Biochemist: A tyrosine stands out at this site, on a strand near the target's C terminus, with a helix alongside. The target is a bacterial nucleotidyltransferase domain-containing protein, and the binder is a nanobody.

Target: MVRRKIGLEKILAQFITETKKRIPVQKIILFGSYAKGTPKKWSDIDIAVISPKFADMDDLERIRLLLDCAHRIKCEPPVDIETFGYTPEEYENAGYFEFLGVIKKTGKVIYEN

Starting nanobody: QVQLVESGGGLVQAGDSLRLSCAASGRTLSTGLRGWFRQALGKEREFVAVIRLDGGSTYYTDSVKGRFTISRDNAKNTVYLQMNSLKPEDTAVYYCARSNLRIDPRYFEAENIDYWGQGTQVTVSS

Predicted complex (target, then binder):
């Protein structure tokens, strides 16, 4: 039971390192069940990445980049990482009840430039 | 941009103490990790000590535990490394480093450092 918590911060550090190799990173936010401390066996690690570089990318390009970063992570046992990319403008302008607005209110900032 | 400037290095004898300082300038946050690496001639840069700016938890490499103390003065944006009972093996260039990560200090590793200082030489003669 103590078990998946031990690996979480290592996974996050690896993901951040891989992402920084590709794009400038302004902020990374952990949200969902792992941020609340209530993950279940099948829970994804939910991560939002804020980068000005995403202004040059459509949604599919953002997803492909972040999935490639997540794919390069070494973890045992394997865990699913769900990633979402936003620009700083999208982050700052997020409505209170929008998905990103909920991330802003409830997530844990784990990296901030 | 953050710039890190080390000071306090020098030549001392075994058993002496030195205090290194690392001042940060530019856009500085009261969070993240600040610490020290060192590089001896012909060796790779190795971790020495780190402090988490919010909360002040610390972590040290085994060879310096009990002899070195890292501390911070957030008002001055400065981190210190008090180095007591110095040994010739501590001879190295000491680099201040900052990571923007807000995680356990044990994950303060060279590959996730966002800013490096230029280094200050510490030489300990026998």
């Amino acid at each position: 039971m103590v078990r998946r918590k031990i690996g979480l911060e290592k996974i996050l550090a690896q993901f951040i390192t891989e992402t920084k190799k590709r794009i400038p990173v302004q902020k990374i936010i952990l949200f969902g069940s792992y941020a609340k401390g209530t993950p279940k066996k099948w829970s994804d690690i939910d991560i939002a990445v804020i980068s000005p570089k995403f202004a040059d990318m459509d949604d599919l390009e953002r997803i492909r980049l972040l999935l490639d970063c997540a794919h390069r992570i070494k973890c045992e046992p394997p865990v699913d990482i769900e990633t979402f990319g936003y620009t700083p403008e999208e982050y700052e302008n997020a409505g209170y009840f929008e998905f990103l607005g909920v991330i802003k209110k409830t997530g844990k900032v784990i990296y901030e430039n | 941009q953050v710039q890190l400037v080390e000071s306090g290095g020098g030549l001392v004898q075994a058993g002496d103490s030195l205090r290194l300082s690392c001042a940060a300038s530019g856009r500085t946050l009261s969070t993240g990790l600040r610490g020290w690496f060192r590089q001896a001639l012909g060796k790779e840069r190795e971790f020495v000590a780190v402090i988490r700016l919010d909360g002040g938890s610390t972590y040290y490499t085994d060879s310096v535990k009990g002899r070195f103390t890292i501390s911070r003065d957030n008002a001055k944006n400065t981190v210190y490394l008090q180095m007591n009972s110095l040994k010739p093996e501590d001879t190295a260039v000491y680099y201040c480093a900052r990571s923007n990560l807000r995680i356990d200090p044990r994950y303060f590793e060279a590959e996730n450092i966002d800013y490096w200082g230029q280094g200050t030489q510490v030489t300990v003669s026998s």

How does the nanobody meet that tyrosine?

Structural biologist: Mainly through CDR3, which follows the target's strand from Val109 to Glu112, passing that tyrosine, Tyr111, and also reaches the helix between Glu9 and Lys20. CDR1 lies by the target's Glu112 and Asn113. Numbering is sequential along each chain, with no antibody scheme. All structures and effects on binding here are computed estimates, not measurements.

Biochemist: Each mutant is compared with the template, the best nanobody so far. What does p.Ile103Leu do in CDR3?

Structural biologist: Predicted binding is improved, and this becomes the template. Isoleucine rests against the target's Glu9, while leucine also reaches Leu12, Ala13 and Ile110, although the nanobody's Leu101 loses touch with target Tyr111. Branching farther from the backbone probably suits the hydrophobic gap between helix and strand.

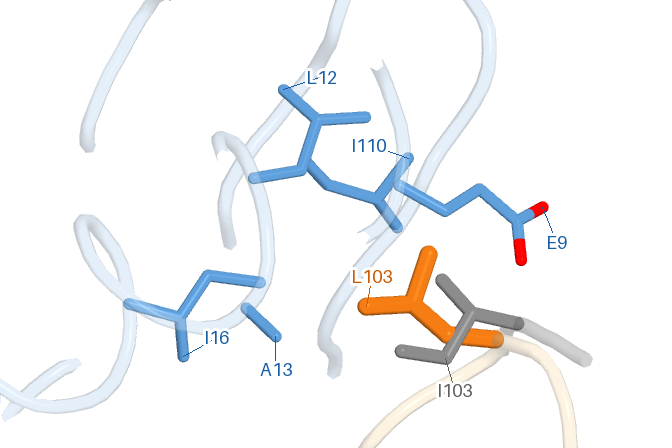
Position 103 in p.Ile103Leu, with the old side chain gray, the new one orange, and target Glu9, Leu12, Ala13 and Ile110 blue. In every panel, a dashed line is a polar contact in that particular model; the description keeps to bonds found in a majority of the models.

Biochemist: And p.Asn100His, in the same loop?

Structural biologist: A large predicted loss. Asn100 lies along the target's Tyr111, Glu112 and Asn113, pairing its backbone with Glu112 and hydrogen bonding to Asn113. The histidine mutant cannot be placed reliably, so I can only infer that a ring fits poorly where the small amide sits.

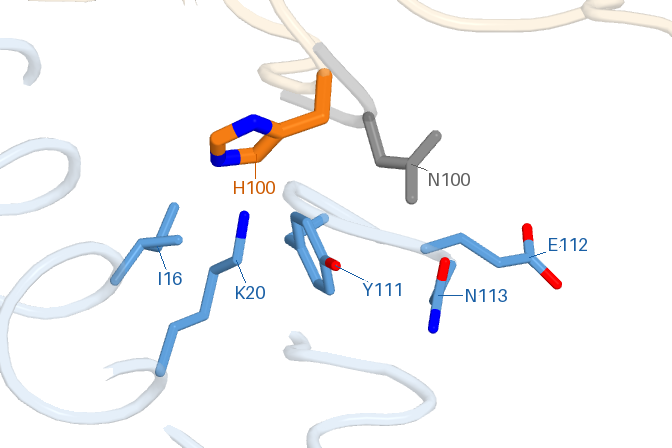
The p.Asn100His mutation beside target Tyr111, Glu112 and Asn113.

Biochemist: What about p.Asn112Tyr, farther along CDR3?

Structural biologist: It is predicted to be strongly deleterious in this template. The nanobody's Asn112 only grazes the target's Thr17 and Lys20, yet with tyrosine no dependable binding mode emerges. Such marginal contacts do not explain the loss.

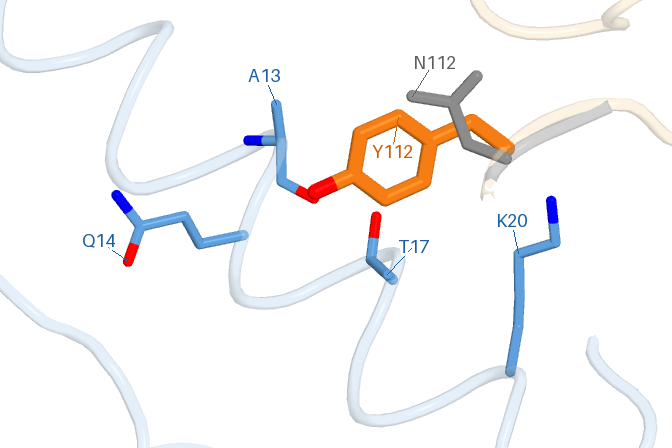
The p.Asn112Tyr mutant laid onto the template's pose, near target Ala13, Thr17 and Lys20.

Biochemist: What happens when p.Arg102Asn removes a charge from CDR3?

Structural biologist: The modelled interface improves greatly, giving a new template. Arg102 forms a salt bridge with target Glu112 and leans on Val109 and Ile110. Asparagine keeps the backbone pairing and contact with Ile110 and adds a hydrogen bond to the Val109 backbone. Meanwhile CDR1 takes over target Glu112, through a salt bridge from Arg27 and a hydrogen bond from Thr31. A short amide seems to suit the strand's edge, outweighing a few lost contacts, including that of nanobody Leu103 with target Leu12.

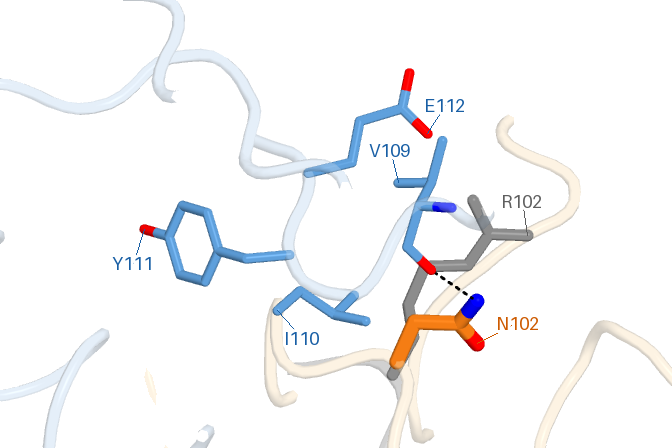
The p.Arg102Asn mutation along the target strand from Val109 to Glu112.

Biochemist: Next door, how does p.Leu101Ile fare?

Structural biologist: This mutant is predicted to bind much more weakly. Either side chain contacts target Ile16, and the nanobody's Leu103 even regains target Leu12, but its Asn100 loses a hydrogen bond to target Tyr111. Branching near the backbone may disturb that neighbour in this template, though the visible change is small for such a loss.

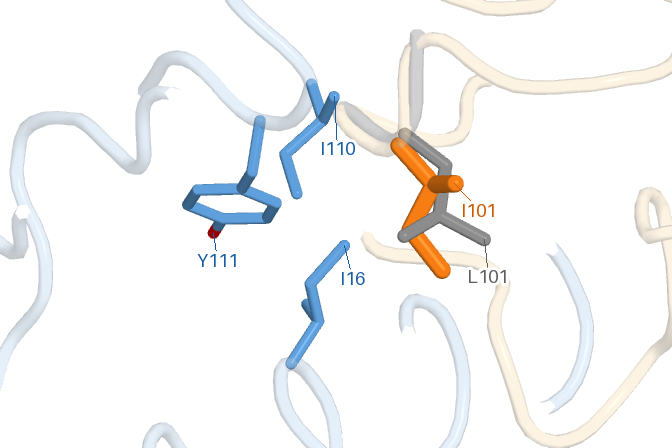
The p.Leu101Ile mutation with target Ile16, Ile110 and Tyr111.

Biochemist: And p.Asn112Tyr again, now with Asn102 in the nanobody?

Structural biologist: Predicted binding is essentially unchanged, so the template stays. Asparagine has no lasting contact here, while tyrosine settles against target Ala13 without evident benefit. The two backgrounds differ only at position 102, which suggests that tolerance for the ring depends on the rest of the loop.

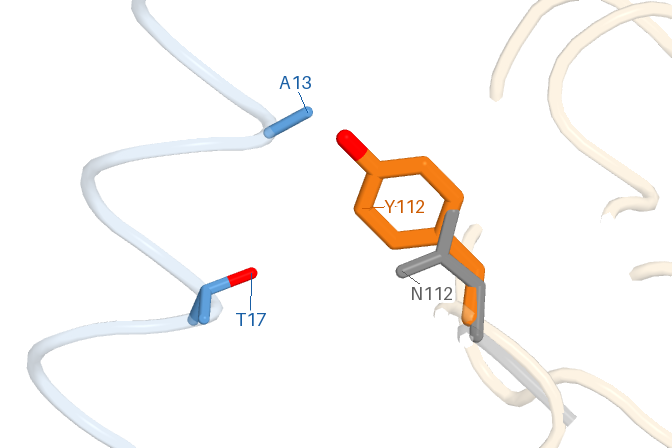
The p.Asn112Tyr mutation near target Ala13 and Thr17.

Biochemist: What of p.Arg98Ile, at the base of CDR3?

Structural biologist: The modelled interface deteriorates sharply. Arg98 only brushes the target's Glu112 and Asn113, and isoleucine holds neither. In CDR1, Arg27 loses its salt bridge to target Glu112, and Leu29 its contact with the same residue. The long, charged side chain at 98 may therefore help position the neighbouring loop.

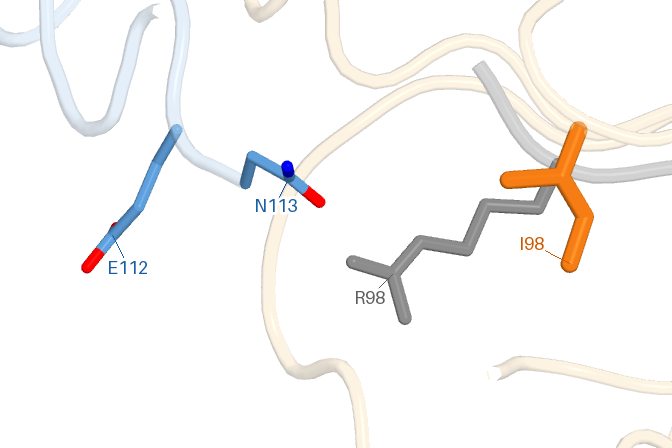
The p.Arg98Ile mutation near target Glu112 and Asn113.

Biochemist: How does an aromatic ring do, with p.Leu101Phe?

Structural biologist: It is predicted to be neutral, and Leu101 stays. Phenylalanine keeps the contact with target Ile16 and extends to Ala13 and Tyr111, while nanobody Leu103 regains target Leu12. There appears to be room for a larger hydrophobic group, but touching more residues brings no clear advantage.

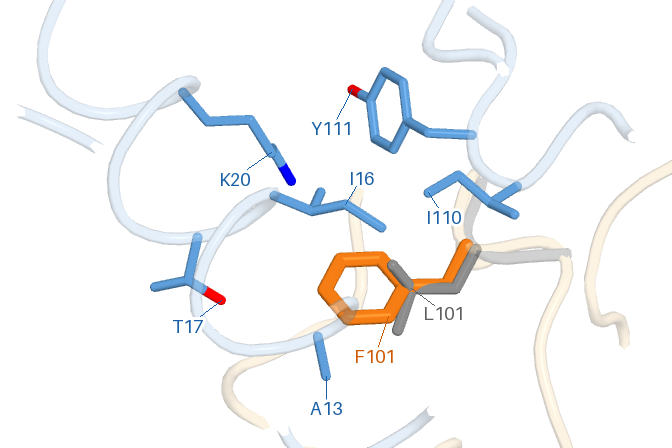
The p.Leu101Phe mutation among target Ala13, Ile16 and Tyr111.

Biochemist: Suppose p.Leu103Ile restores the original residue?

Structural biologist: Predicted binding is greatly reduced. Leucine nestles against the target's Glu9, Ala13 and Ile110, whereas isoleucine hardly reaches them, and nanobody Tyr107 loses its hydrogen bond to the backbone of target Lys10. These side chains are isomers, so shape is the likely difference.

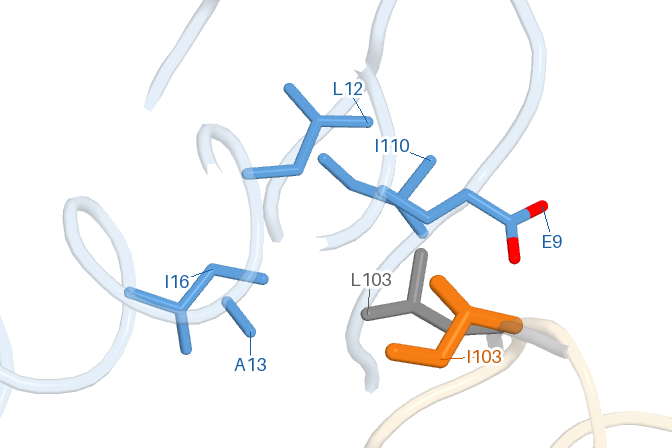
The p.Leu103Ile mutation with target Glu9, Ala13 and Ile110.

Biochemist: What about p.Leu29Ile + p.Asn100Arg + p.Tyr115Asp, spanning CDR1 and CDR3?

Structural biologist: Together they give a large predicted loss. Arg100 keeps the backbone pairing with target Glu112 and the hydrogen bond to Asn113, but lacks asparagine's bond to Tyr111. Ile29 gives up leucine's contact with target Glu112, and Asp115 gives up tyrosine's hydrogen bond to target Asn113. The nanobody's Arg27 salt bridge also goes. The hold on the target's C terminus seems to loosen, but no single mutation can be blamed.

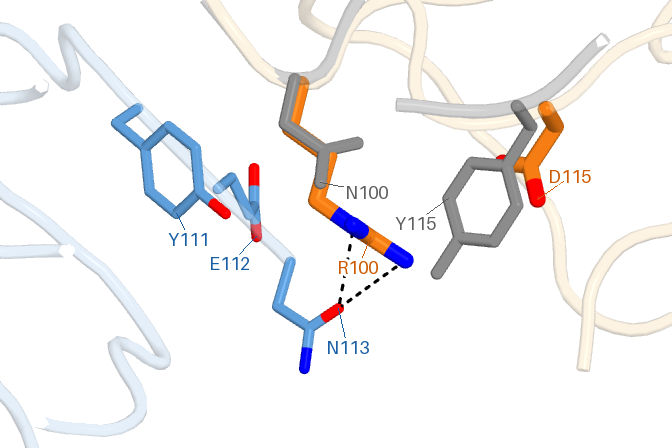
The p.Asn100Arg and p.Tyr115Asp mutations beside target Tyr111, Glu112 and Asn113.

Biochemist: And p.Arg34Met in CDR1, combined in CDR3 as p.Arg34Met + p.Ala110Glu + p.Asn112Tyr?

Structural biologist: That is a predicted gain, and all three enter the template. Nanobody positions 34 and 110 make no persistent target contact before or after, and Tyr112 just skims the target's Ala13 and Thr17. Elsewhere, nanobody Arg98 gains a hydrogen bond to the backbone of target Glu112. Arg27 trades its polar bonds for simple contact with target Asn113, and Leu29 leaves target Glu112. The benefit may come from loop shape, but the contacts do not settle it. Since tyrosine alone is neutral in the same background, credit belongs to the combination.

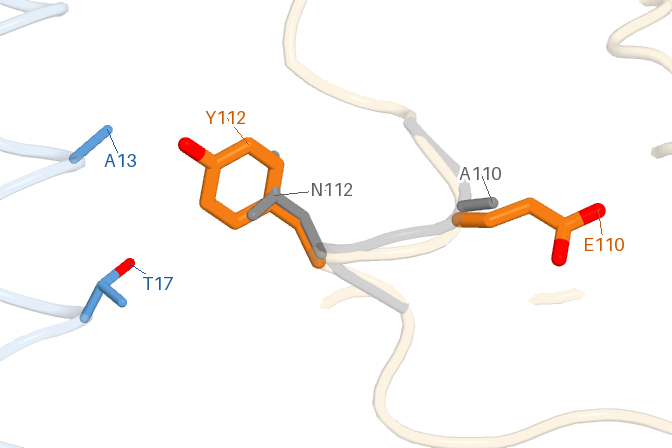
The p.Asn112Tyr and p.Ala110Glu mutations with target Ala13 and Thr17.

Biochemist: What does p.Leu103Lys do to this template?

Structural biologist: It is predicted to be highly deleterious. Leucine's fit against target Glu9, Ala13 and Ile110 gives way to a complex too uncertain to read. Although Glu9 offers an opposite charge, lysine would probably have to bury its own among hydrophobic groups.

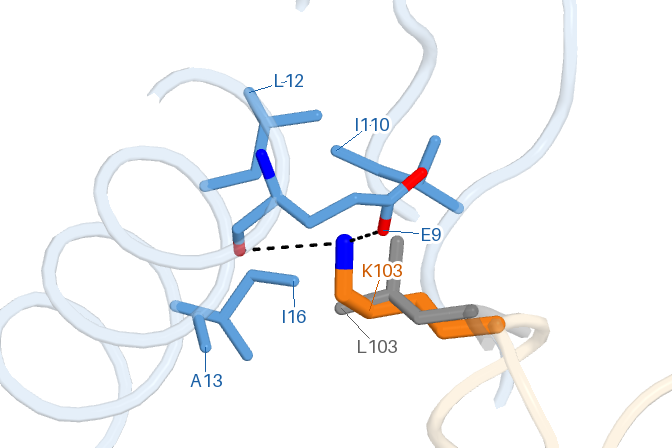
The p.Leu103Lys mutation among target Glu9, Leu12, Ala13 and Ile110.

Biochemist: How about p.Arg98Lys + p.Asn100Thr + p.Leu101Pro, all in CDR3?

Structural biologist: Predicted binding is severely reduced, with no trustworthy placement of the nanobody. In the template, Arg98 bonds to the backbone of target Glu112, Asn100 follows the target from Tyr111 to Asn113, and Leu101 covers target Ile16. Proline could distort the backbone that pairs with the strand, but the three effects cannot be separated.

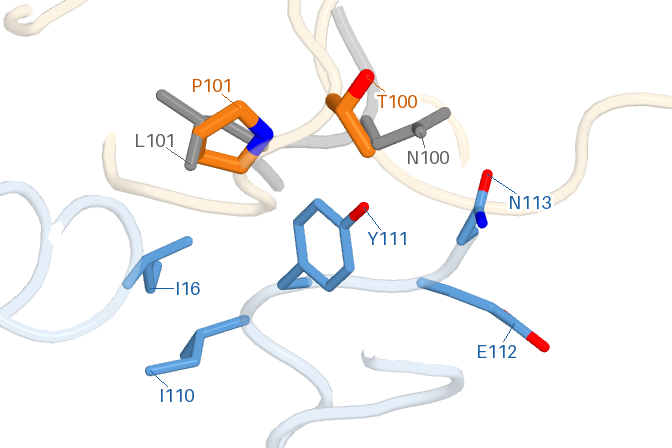
The p.Asn100Thr and p.Leu101Pro mutations near target Ile16, Tyr111, Glu112 and Asn113.

Biochemist: And p.Leu101Ile on the present template?

Structural biologist: This time the mutation is predicted to be neutral, and it is not kept. Both residues contact target Ile16, and nanobody Asn100 now retains its hydrogen bond to target Tyr111. That could explain the contrast with the earlier template, so the cost of isoleucine appears to depend on its surroundings.

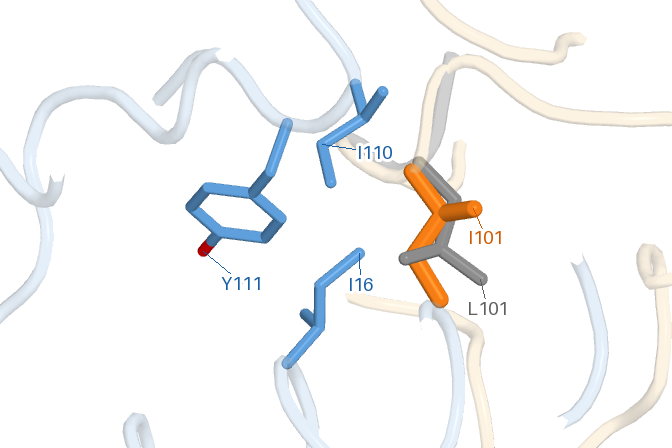
The p.Leu101Ile mutation beside target Ile16 and Tyr111.

Biochemist: What if p.Tyr115Gly strips the side chain from the end of CDR3?

Structural biologist: Predicted binding is about the same, and the template keeps tyrosine. Its hydrogen bond to target Asn113 vanishes, and glycine supplies no replacement. That bond, to the very last residue of the target, apparently contributes little.

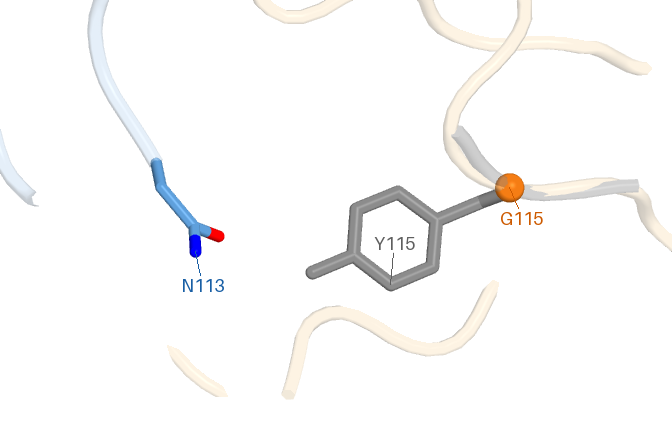
The p.Tyr115Gly mutation next to target Asn113.

Biochemist: What comes of p.Leu101Ile + p.Leu103Ile + p.Tyr112Leu?

Structural biologist: The modelled interface deteriorates markedly. Ile101 adds target Tyr111 to its Ile16 contact, and Leu112 sits against target Ala13. However, Ile103 keeps only target Glu9, losing Ala13 and Ile110. Nanobody Arg98 and Asn100 also lose their hydrogen bonds to target Glu112 and Tyr111, respectively. Ile103 is a plausible cause, given its behaviour alone, but this mutant does not isolate it.

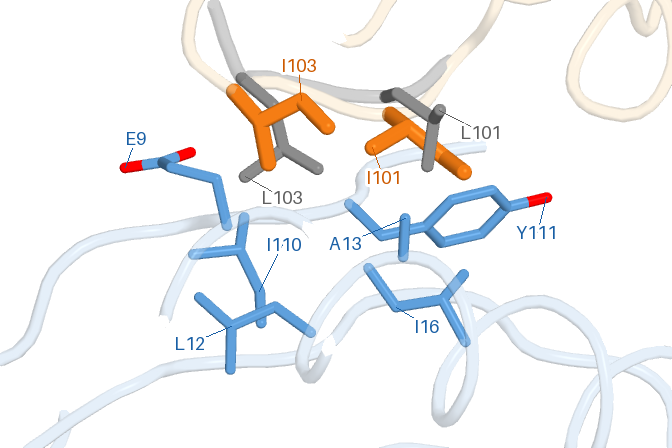
The p.Leu103Ile and p.Leu101Ile mutations with target Glu9, Ala13, Ile16, Ile110 and Tyr111.

Biochemist: And p.Leu101Val + p.Asp104Gln + p.Asp114Glu, again within CDR3?

Structural biologist: The mutant is predicted to bind more weakly. Gln104 removes a negative charge near target Glu9 and keeps the backbone hydrogen bond to it. Glu114 preserves the salt bridge with target Lys20, and Val101 touches target Tyr111 as well as Ile16. Yet nanobody Arg98 and Asn100 again lose their bonds to target Glu112 and Tyr111. Those losses may outweigh any relief of repulsion, though which mutation causes them is unclear.

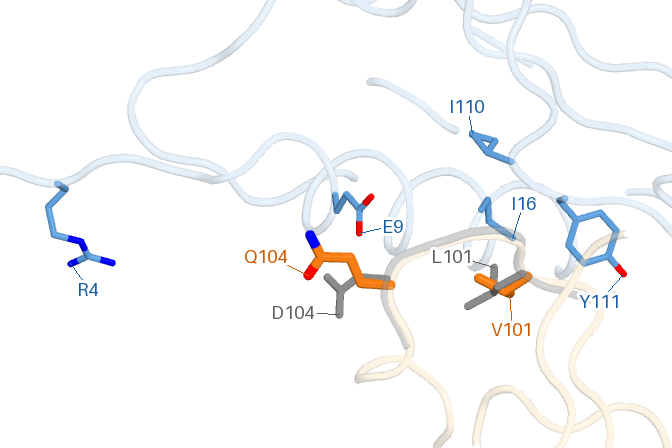
The p.Asp104Gln and p.Leu101Val mutations near target Glu9, Ile16 and Tyr111.

Biochemist: What about p.Asn102Tyr + p.Leu103Glu + p.Arg106Lys?

Structural biologist: A large predicted loss, leaving no credible bound arrangement. Tyrosine replaces the amide that bonds to the backbone of target Val109. Glutamate puts a charge where leucine meets target Ala13 and Ile110, close to the acidic Glu9. Arg106 has only a glancing contact with target Ile6, so I suspect the first two mutations, without being able to separate them.

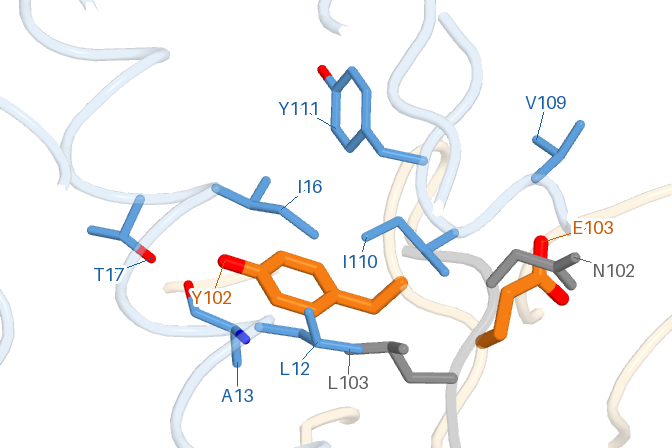
The p.Leu103Glu and p.Asn102Tyr mutations, with the mutant laid onto the template's pose, near target Ala13, Val109 and Ile110.

Biochemist: Which nanobody comes out best overall?

Structural biologist: The one carrying p.Arg34Met + p.Arg102Asn + p.Ile103Leu + p.Ala110Glu + p.Asn112Tyr. It is predicted to bind far more tightly than the starting nanobody, with a confidently modelled interface.

Final nanobody: QVQLVESGGGLVQAGDSLRLSCAASGRTLSTGLMGWFRQALGKEREFVAVIRLDGGSTYYTDSVKGRFTISRDNAKNTVYLQMNSLKPEDTAVYYCARSNLNLDPRYFEEEYIDYWGQGTQVTVSS

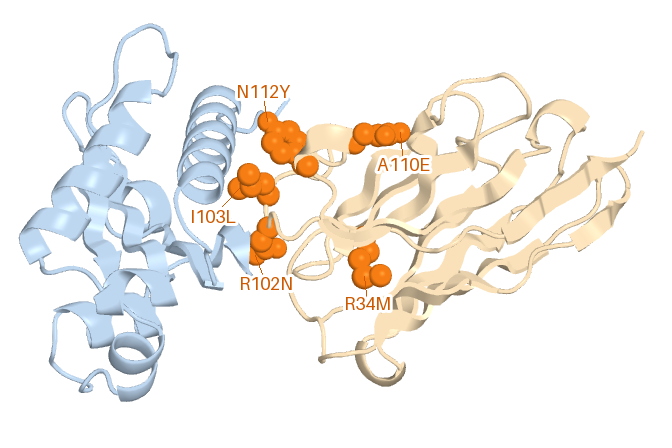
The whole final complex, with the target pale blue, the nanobody pale orange, and side chains that differ from the start as orange spheres.

Biochemist: So what does this target want from a binder?

Structural biologist: The predictions favor a CDR3 that pairs its backbone with the target's Ile110 and Glu112 while laying hydrophobic side chains against the helix. Nanobody positions 100 to 103 form the core. Small amides suit 100 and 102, with Asn100 bonding to target Tyr111 and Asn113, and Asn102 to the Val109 backbone. Position 101 favors a hydrophobic residue over target Ile16, with leucine and phenylalanine comparable and isoleucine dependent on context. Position 103 favors leucine, against target Glu9, Ala13 and Ile110.

Around that core, the nanobody's Arg98 appears worth keeping, and its Asp114 supplies a salt bridge to target Lys20, while the Tyr115 side chain seems dispensable. Met34, Glu110 and Tyr112 are favored as a set. The predictions argue against isoleucine or a charge at 103, histidine at 100, arginine at 102 and isoleucine at 98, and against adding contacts at the expense of the hydrogen bonds along the target's strand.